Designing a minibinder for a glycerophosphodiester phosphodiesterase family protein from Pseudomonadota

Target sequence: PCAARNATVYIQSFEVANLQAIRARIGASHPNWKLVQLMDEPKQRPYDFVKAGDARTYGDLSTQGGMREIATYANGVGPYKTSIIPVGPDGSLQQPTGYVRFAHEAGLTVHPYTFRPENNFLPASLKDGGTPSARHTAGSVREIQAYLRAGIDGFFTDDPAVGRTAVDTFRR

Starting binder sequence: SEEEVREAHRRAAEEAREVFAGSGIRFEVLPNPPEPARPDGETISFSFPEHGLIVSIEADSAEALPELTGRVLRLRKALLRLL

Folding the sequences together gives this model.
Amino acid sequence: PCAARNATVYIQSFEVANLQAIRARIGASHPNWKLVQLMDEPKQRPYDFVKAGDARTYGDLSTQGGMREIATYANGVGPYKTSIIPVGPDGSLQQPTGYVRFAHEAGLTVHPYTFRPENNFLPASLKDGGTPSARHTAGSVREIQAYLRAGIDGFFTDDPAVGRTAVDTFRR
Amino acid sequence: SEEEVREAHRRAAEEAREVFAGSGIRFEVLPNPPEPARPDGETISFSFPEHGLIVSIEADSAEALPELTGRVLRLRKALLRLL
């Protein structure tokens, strides 16, 4: 209906302080602006934390309490995808972690990154027999659909057409 | 179709560059924006590395992306003054 006027705008950052500053400035105004806390690997630290001497990691921010803290300034989280569905030693997708549950309980949407269709980037169980650089779109579709089944609200892909296919053909 | 989505993306990226031409605002249009989990959504993303920000828009269809790009980029100029 009024999608063009109400289009969702995602304002995303791996840093915490700039998102907090934006929220402080806008408050509840601009409800179509969704602030998203991007998260790197659990042992890494947000760069603004490193500069400030704050020892907390993205892992600390991804706990149930961390998610509640993020929810005070952000609308969603954008994690590295294996934080949601780990890959086992045999290359298979394991059971989802509690990540989506913790985020959703805090009222946060979840948008993992980055899905890529080249074999080099797929879990071993979803590769085909092609070269590392060869694209296996069906494998990428299956991977994305596993995440959709886990309850994610969106995702980042290097191939929008593959991502569109995964969403369009997804059956819950 | 996937071809229609890719073309809408290319068109929106080109329009974003035109909107900001001569503005002095530096940004990069990311080629592969986040996909919404809903079946009819489309997204385009812009990276503003100097501020550690990525701004994405989600539209109801690929056809809406070019129009929304201009609106988001103008609003983002005001947003960057917060930083």
């Amino acid at each position: 209906p009024c999608a063009a006027r109400n289009a969702t705008v995602y304002i995303q950052s791996f840093e915490v302080a700039n998102l907090q500053a934006i929220r402080a400035r806008i408050g509840a105004s601009h409800p179509n602006w969704k602030l998203v806390q991007l998260m790197d690997e659990p042992k890494q630290r947000p760069y603004d934390f490193v500069k400030a001497g704050d020892a907390r990691t993205y892992g600390d921010l991804s706990t149930q309490g961390g998610m509640r803290e993020i929810a005070t300034y952000a609308n969603g989280v954008g994690p590295y995808k294996t934080s949601i569905i780990p890959v086992g030693p045999d290359g298979s997708l394991q059971q989802p972690t509690g990540y989506v549950r913790f985020a959703h309980e805090a009222g946060l949407t979840v948008h993992p990154y980055t899905f890529r269709p080249e074999n080099n980037f797929l879990p071993a169980s979803l590769k085909d027999g092609g070269t590392p650089s060869a694209r296996h779109t069906a494998g990428s579709v299956r991977e994305i659909q596993a995440y959709l089944r886990a309850g994610i609200d969106g995702f980042f892909t290097d191939d929008p057409a593959v991502g569109r296919t995964a969403v369009d053909t997804f059956r819950r | 179709s996937e071809e229609e989505v890719r073309e809408a993306h290319r068109r929106a990226a080109e329009e974003a560059r035109e909107v900001f031409a001569g503005s002095g605002i530096r940004f990069e249009v990311l080629p592969n924006p986040p996909e919404p989990a809903r079946p009819d959504g489309e997204t385009i993303s812009f990276s503003f590395p100097e501020h550690g920000l990525i701004v994405s828009i989600e539209a109801d269809s690929a056809e809406a992306l070019p129009e929304l790009t201009g609106r988001v980029l103008r609003l983002r100029k005001a947003l960057l003054r917060l930083l």

All structures and binding changes here are computational predictions, not measurements.

Q: Round 1 makes the replacements p.Glu2Met and p.Val72Glu in the starting binder. Glu2, in the first helix, rests on target Ala161, while Val72, in the second, has no steady partner. What happens?

A: Computed binding goes up sharply, and this design becomes the reference. In a shifted pose, Glu72 lies against target Val9 and hydrogen-bonds to target Asn32 and Trp33, while Met2 makes no lasting contact. Binder Gly52, Arg71 and Arg76 also gain contacts. Glutamate's reach and polar tip may anchor the second helix, though neither replacement is tested alone.

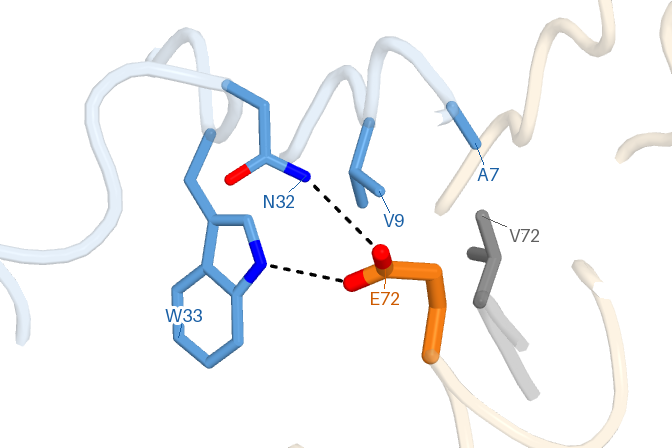
The p.Val72Glu site with target Val9, Asn32 and Trp33; close-ups show old side chains in gray, new ones in orange and target residues in blue. These views use one predicted model apiece and draw its polar contacts as dashes; the text goes by what most predictions agree on, which may be fewer bonds.

Q: Round 2 tries p.Asn32Arg and p.Pro34Leu. The binder's loop residue Asn32 hydrogen-bonds to target Asp158, and Pro34, in the first strand, sits on target Phe156. How does the pair fare?

A: It is strongly disfavored by the calculation, which finds no reliable pose. Arginine could complement aspartate in charge but may be too long for this spot.

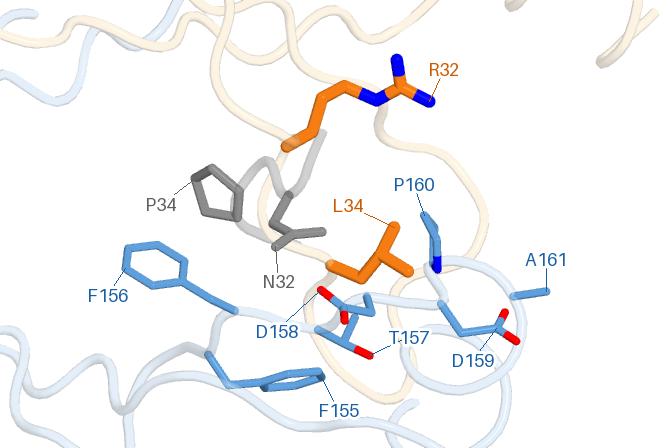
The p.Pro34Leu and p.Asn32Arg sites, overlaid on the reference pose near target Phe156 and Asp158.

Q: Round 3 combines p.Gly41Asp, p.His51Ser and p.Leu83Phe, all in loops. Gly41 grazes target Arg164, the His51 backbone bonds to target Asn18, and Leu83 leans on target Ile22. What is the effect?

A: The predicted effect is strongly negative, with no dependable placement of the binder. Losing glycine's flexibility or enlarging the terminal leucine could be responsible, but the causes cannot be separated.

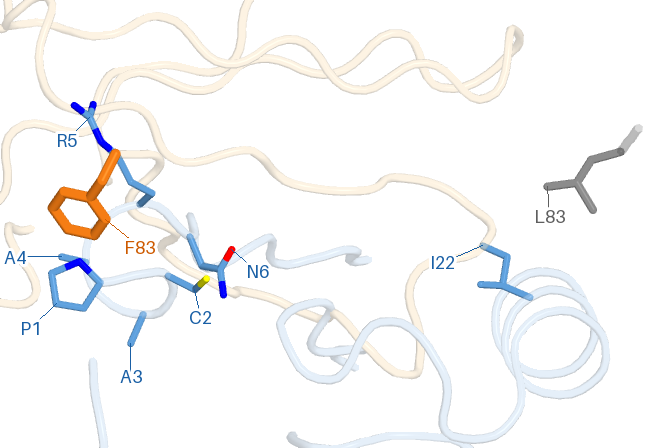
The p.Leu83Phe site, overlaid on the reference pose with target Pro1 through Asn6 and Ile22.

Q: Round 4 brings p.Asn32His, p.Glu72Asp and p.Leu82Phe. Binder Asn32 bonds to target Asp158, Glu72 engages target Val9, Asn32 and Trp33, and Leu82, late in the second helix, meets target Arg25. Which way does binding move?

A: Computed binding goes down. His32 bonds to the Asp158 backbone and Phe82 still meets Arg25, but Asp72 keeps only Val9, and binder Leu75 leaves Trp33. Aspartate has glutamate's charge but is one carbon shorter, so reach probably matters here.

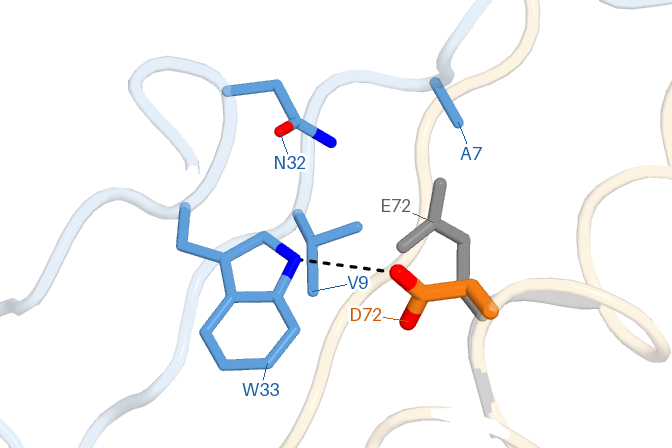
The p.Glu72Asp site with target Val9, Asn32 and Trp33.

Q: Round 5 tests p.Pro34Asn, p.Glu58Leu and p.Leu82Arg. Pro34 and Leu82 contact target Phe156 and Arg25, respectively. Glu58, in the third strand, pairs backbones with target Thr8 and hydrogen-bonds to target Tyr10. What follows?

A: The variant underperforms badly in silico and adopts a different pose. Asn34 and Arg82 have no steady partners, and Leu58 only brushes target Gln12, Ser13 and Leu38. Each replacement plausibly mismatches its site: a polar group by an aromatic ring, no hydrogen-bonding side chain for Tyr10, and a positive charge by Arg25.

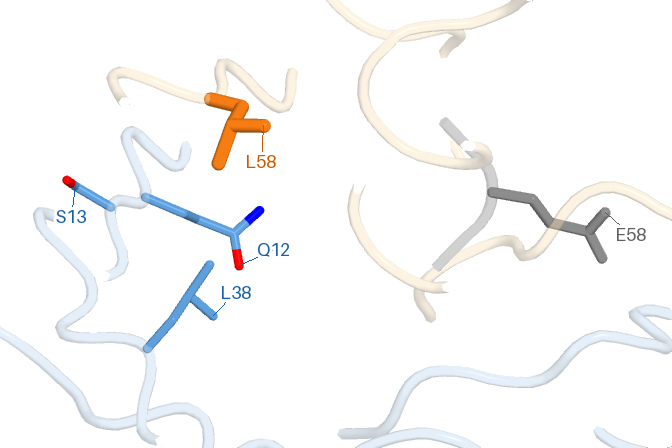
The p.Glu58Leu site with target Gln12, Ser13 and Leu38, the old binder overlaid on the new pose.

Q: In round 6, p.Leu53Gln changes a third-strand residue touching target Ile22, and p.Leu68Tyr changes a second-helix residue touching target Arg5 and Ala7. What is predicted?

A: The pair is predicted to weaken binding greatly, and no credible pose emerges. Glutamine may be too polar for Ile22, or tyrosine too bulky for its site.

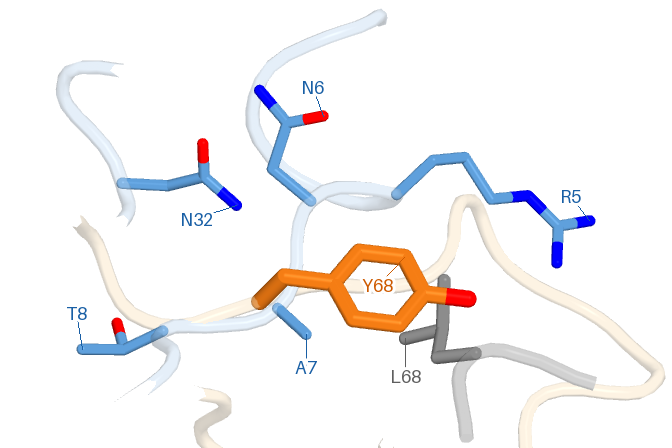
The p.Leu68Tyr site, overlaid on the reference pose near target Arg5 and Ala7.

Q: Round 7 introduces p.Pro36Leu, p.Glu72Arg and p.Leu82Trp. Pro36, in the first strand, skims target Arg164, Glu72 engages target Val9, Asn32 and Trp33, and Leu82 rests on target Arg25. How does this compare with the reference?

A: Computed binding goes down steeply, leaving the pose uncertain. Arg72 reverses the charge and cannot accept hydrogen bonds as glutamate does, a possible cause, although the other replacements may contribute.

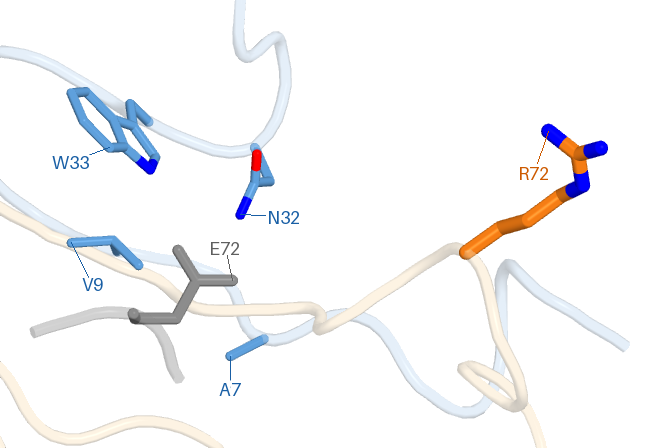
The p.Glu72Arg site, overlaid on the reference pose near target Val9, Asn32 and Trp33.

Q: Round 8 makes p.Asn32Ser, p.Pro34Leu and p.Glu35Val. Binder Asn32 bonds to target Asp158, and Pro34 touches target Phe156. Glu35 pairs backbones with target Phe155, touches Gly163 and forms a salt bridge with Arg164. What results?

A: The trio outperforms in silico and becomes the reference. Ser32 keeps the Asp158 bond, Leu34 nestles among target Tyr10, His111, Phe155 and Phe156, and Val35 keeps the pairing without the salt bridge. Binder Pro33 and Ala37 gain backbone bonds to target Thr157 and Asp153, though the Gly52–Asn18 and Leu75–Trp33 contacts disappear.

Leucine and valine suit a strand, so longer pairing and fuller aromatic packing probably help. Leu34 also appears in round 2, which suggests that its neighbors matter.

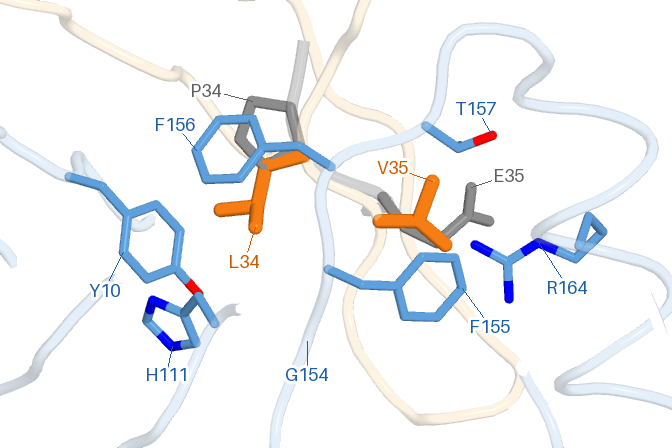
The p.Glu35Val and p.Pro34Leu sites with target Tyr10, His111, Phe155 and Phe156.

Q: Round 9 tries p.Pro33Ser and p.Asp60Glu. Pro33 pairs with target Thr157 and touches Pro160, while loop residue Asp60 forms a salt bridge with target Arg5. What does the calculation say?

A: Computed binding is essentially unchanged, and the reference stays. Ser33 preserves proline's contacts, whereas Glu60 scarcely reaches Arg5. The salt bridge may matter little, unless the two effects cancel.

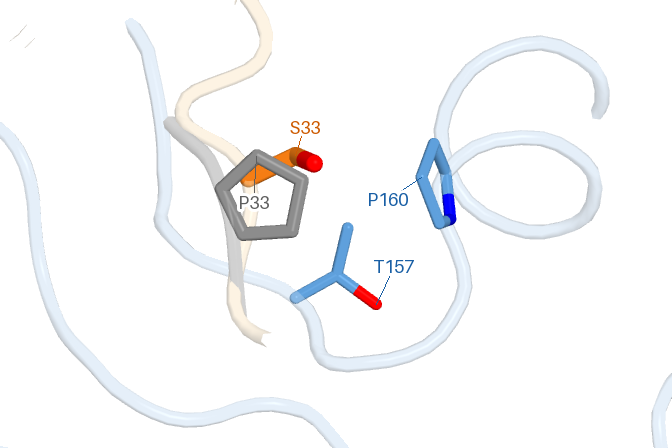
The p.Pro33Ser site with target Thr157 and Pro160.

Q: Round 10 applies p.Arg38Pro in a loop and p.Gly52Leu in the third strand. The old residues bond through their backbones to target Arg164 and Ser13, respectively. What happens?

A: The predicted effect is severely negative, with no trustworthy pose. Proline restricts the backbone, and leucine needs room that glycine does not, so either could disturb these bonds.

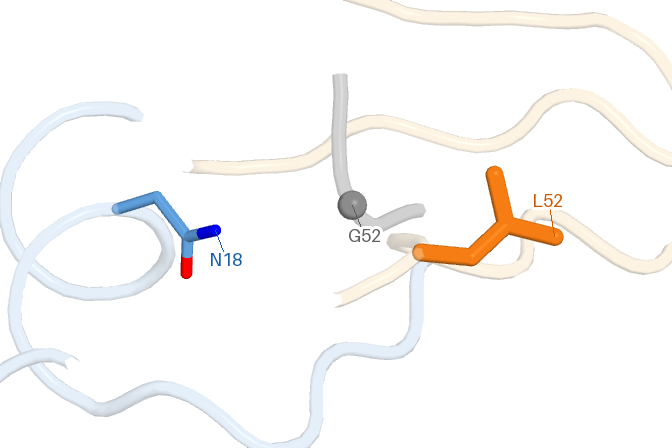
The p.Gly52Leu site with target Asn18.

Q: Round 11 pairs p.Pro36Leu with p.Ser61Lys. Pro36 lightly touches target Asp153, Gly154, Arg164 and Val167, and loop residue Ser61 has no steady partner. Where does binding go?

A: Computed binding goes down. Leu36 reaches target Tyr10, and Lys61 stays unengaged. Binder Met2 and Val5 gain contacts, but Glu58 loses Tyr10 and Leu53 loses target Ile22. Leu36 may be displacing Glu58 from the tyrosine.

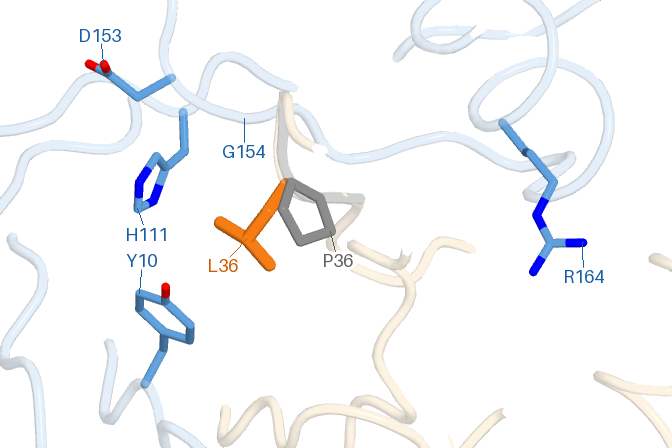
The p.Pro36Leu site with target Tyr10, Asp153 and Arg164.

Q: Round 12 tests p.Arg38Lys and p.Glu67Arg. The Arg38 backbone bonds to target Arg164, and Glu67, in the second helix, makes no lasting contact. How does the design fare?

A: It is heavily disfavored by the calculation. The pose shifts, and neither new residue holds a partner. Binder Pro39 gains target Val167, but Ile54, Leu68 and Arg71 lose contacts with target Gln12, Ala7 and Arg5. Why these replacements move the binder is unclear from the contacts.

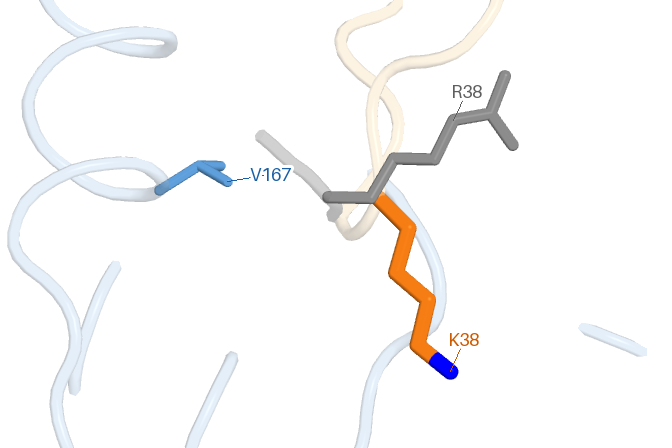
The p.Arg38Lys site with target Val167.

Q: Round 13 makes p.Gly52Leu and p.Leu53Ala. The Gly52 backbone bonds to target Ser13, and Leu53 lies against target Ile11 and Ile22. What is the result?

A: The pair is predicted to weaken binding drastically, and no convincing pose appears. Alanine probably leaves a hydrophobic gap, and Leu52, shared with round 10, may crowd the strand.

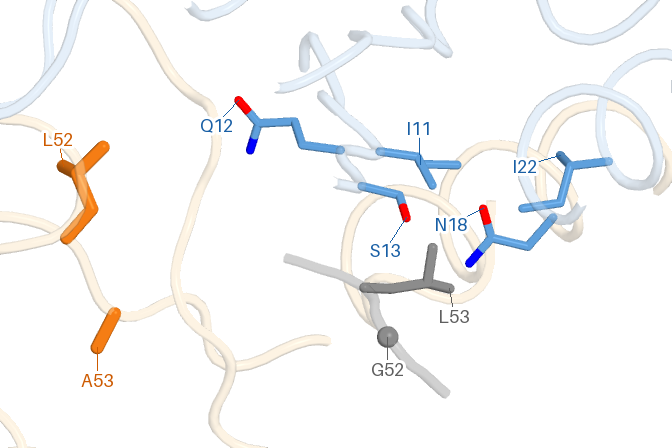
The p.Leu53Ala and p.Gly52Leu sites, overlaid on the reference pose near target Ile11, Ser13 and Ile22.

Q: Round 14 introduces p.Glu58Ser and p.Glu72Lys. Glu58 bonds to and lies against target Thr8 and Tyr10, while Glu72 now rests on target Ala7 and Val9. What is the effect?

A: The variant underperforms in silico. Ser58 just grazes Ala7 and Thr8, and Lys72 has no steady partner. The first helix gains contacts, but binder Ser32, Leu68 and Arg71 lose some. Serine is probably too short for Tyr10, and a positive charge at 72 may sit poorly with target Arg5 in the vicinity.

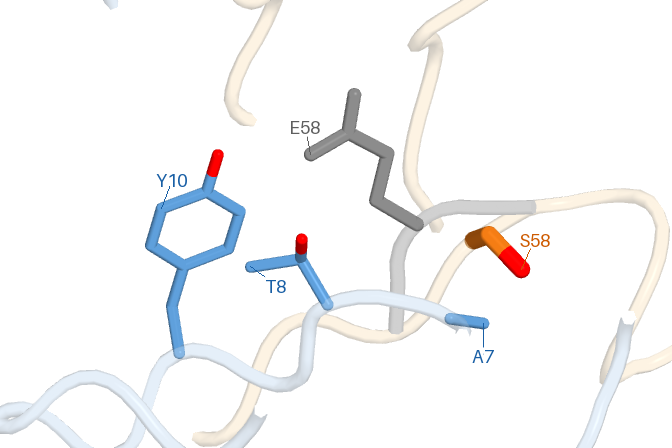
The p.Glu58Ser site with target Ala7, Thr8 and Tyr10.

Q: Round 15 combines p.Ser32Lys, p.Gly41Glu and p.Glu58Gln. Ser32 bonds to target Asp158, the Gly41 backbone to target Arg164, and Glu58 to target Thr8 and Tyr10. What follows?

A: The predicted effect is negative. Lys32 still touches Asp158, Glu41 brushes Arg164, and Gln58 keeps its Thr8 pairing and Tyr10 packing, but each position loses a hydrogen bond. Opposite charges alone seem a poor substitute for well-placed bonds.

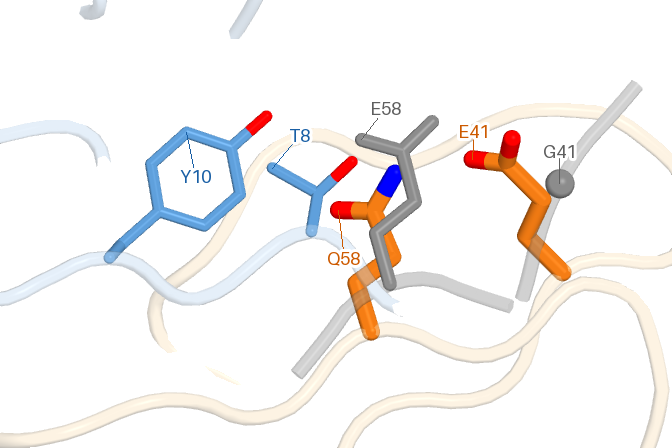
The p.Glu58Gln and p.Gly41Glu sites with target Thr8 and Tyr10.

Q: Round 16 tries p.Pro33Val and p.Ser56Thr. Pro33 pairs with target Thr157 and touches Pro160. Ser56, in the third strand, pairs with and rests on target Tyr10 and hydrogen-bonds to Gln12. What is predicted?

A: The pair is favored by the calculation and becomes the reference. Both positions keep their contacts. Binder Ser32 shifts its packing from target Asp158 to Phe156, and Leu79 leaves target Ile22. The contacts do not explain the gain, but beta-branched valine and threonine may steady the strands.

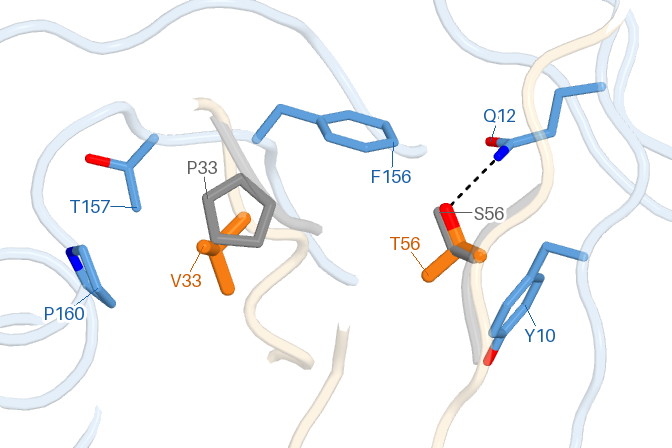
The p.Ser56Thr and p.Pro33Val sites with target Tyr10, Gln12, Thr157 and Pro160.

Q: Round 17 makes p.Arg38Asp and p.Leu83Glu. The Arg38 backbone bonds to target Arg164, and Leu83 leans on target Ile22. What happens?

A: Computed binding goes down sharply, with no reliable pose. Glutamate is a poor chemical match for Ile22, and aspartate may reshape the loop at 38.

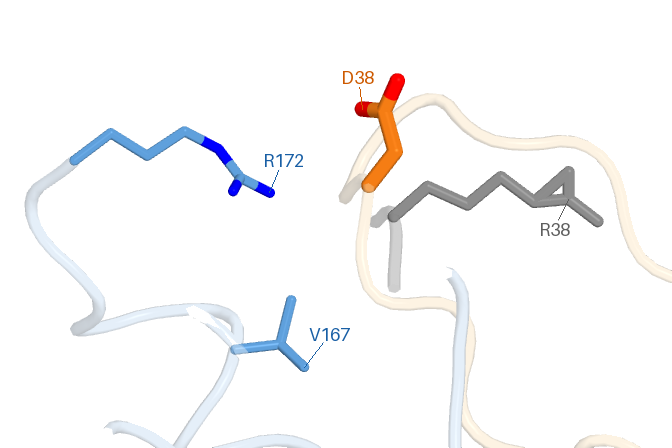
The p.Arg38Asp site with target Val167 and Arg172.

The best design overall comes from round 16 and carries p.Glu2Met, p.Asn32Ser, p.Pro33Val, p.Pro34Leu, p.Glu35Val, p.Ser56Thr and p.Val72Glu. It far outperforms the start in silico, with a confidently predicted interface.

Final binder sequence: SMEEVREAHRRAAEEAREVFAGSGIRFEVLPSVLVPARPDGETISFSFPEHGLIVTIEADSAEALPELTGRELRLRKALLRLL

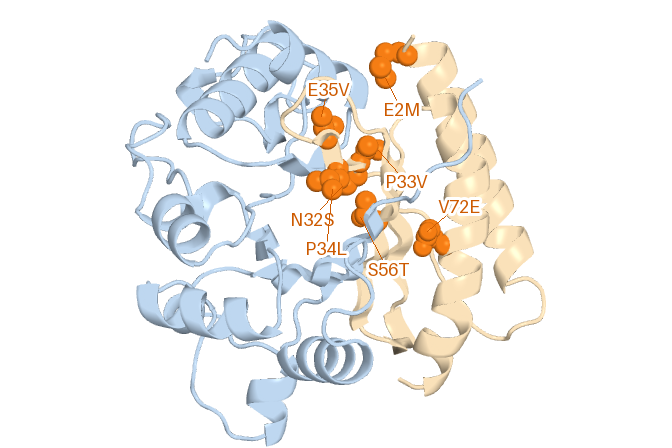
The final complex, with the target in pale blue, the binder in pale orange and side chains that differ from the start as orange spheres.

The predictions favor a binder that pairs backbones with two stretches of this target: binder residues 33 to 37 along target Asp153 to Thr157, and 54 to 58 along Thr8 to Gln12. Favored side chains are a small polar one at 32 for target Asp158, valines at 33 and 35, leucine at 34 for the aromatic cluster, threonine at 56, and glutamate at 58 for target Tyr10. They also favor glutamate at 72 by target Ala7 and Val9, and leucines at 53, 68, 82 and 83 for packing.

The predictions argue against large residues at binder position 32, shorter or positive ones at 72, polar ones facing target Ile22, and replacing Pro36, Arg38, Gly41 or Gly52. Because every round changes several residues together, these single-position preferences remain inferences.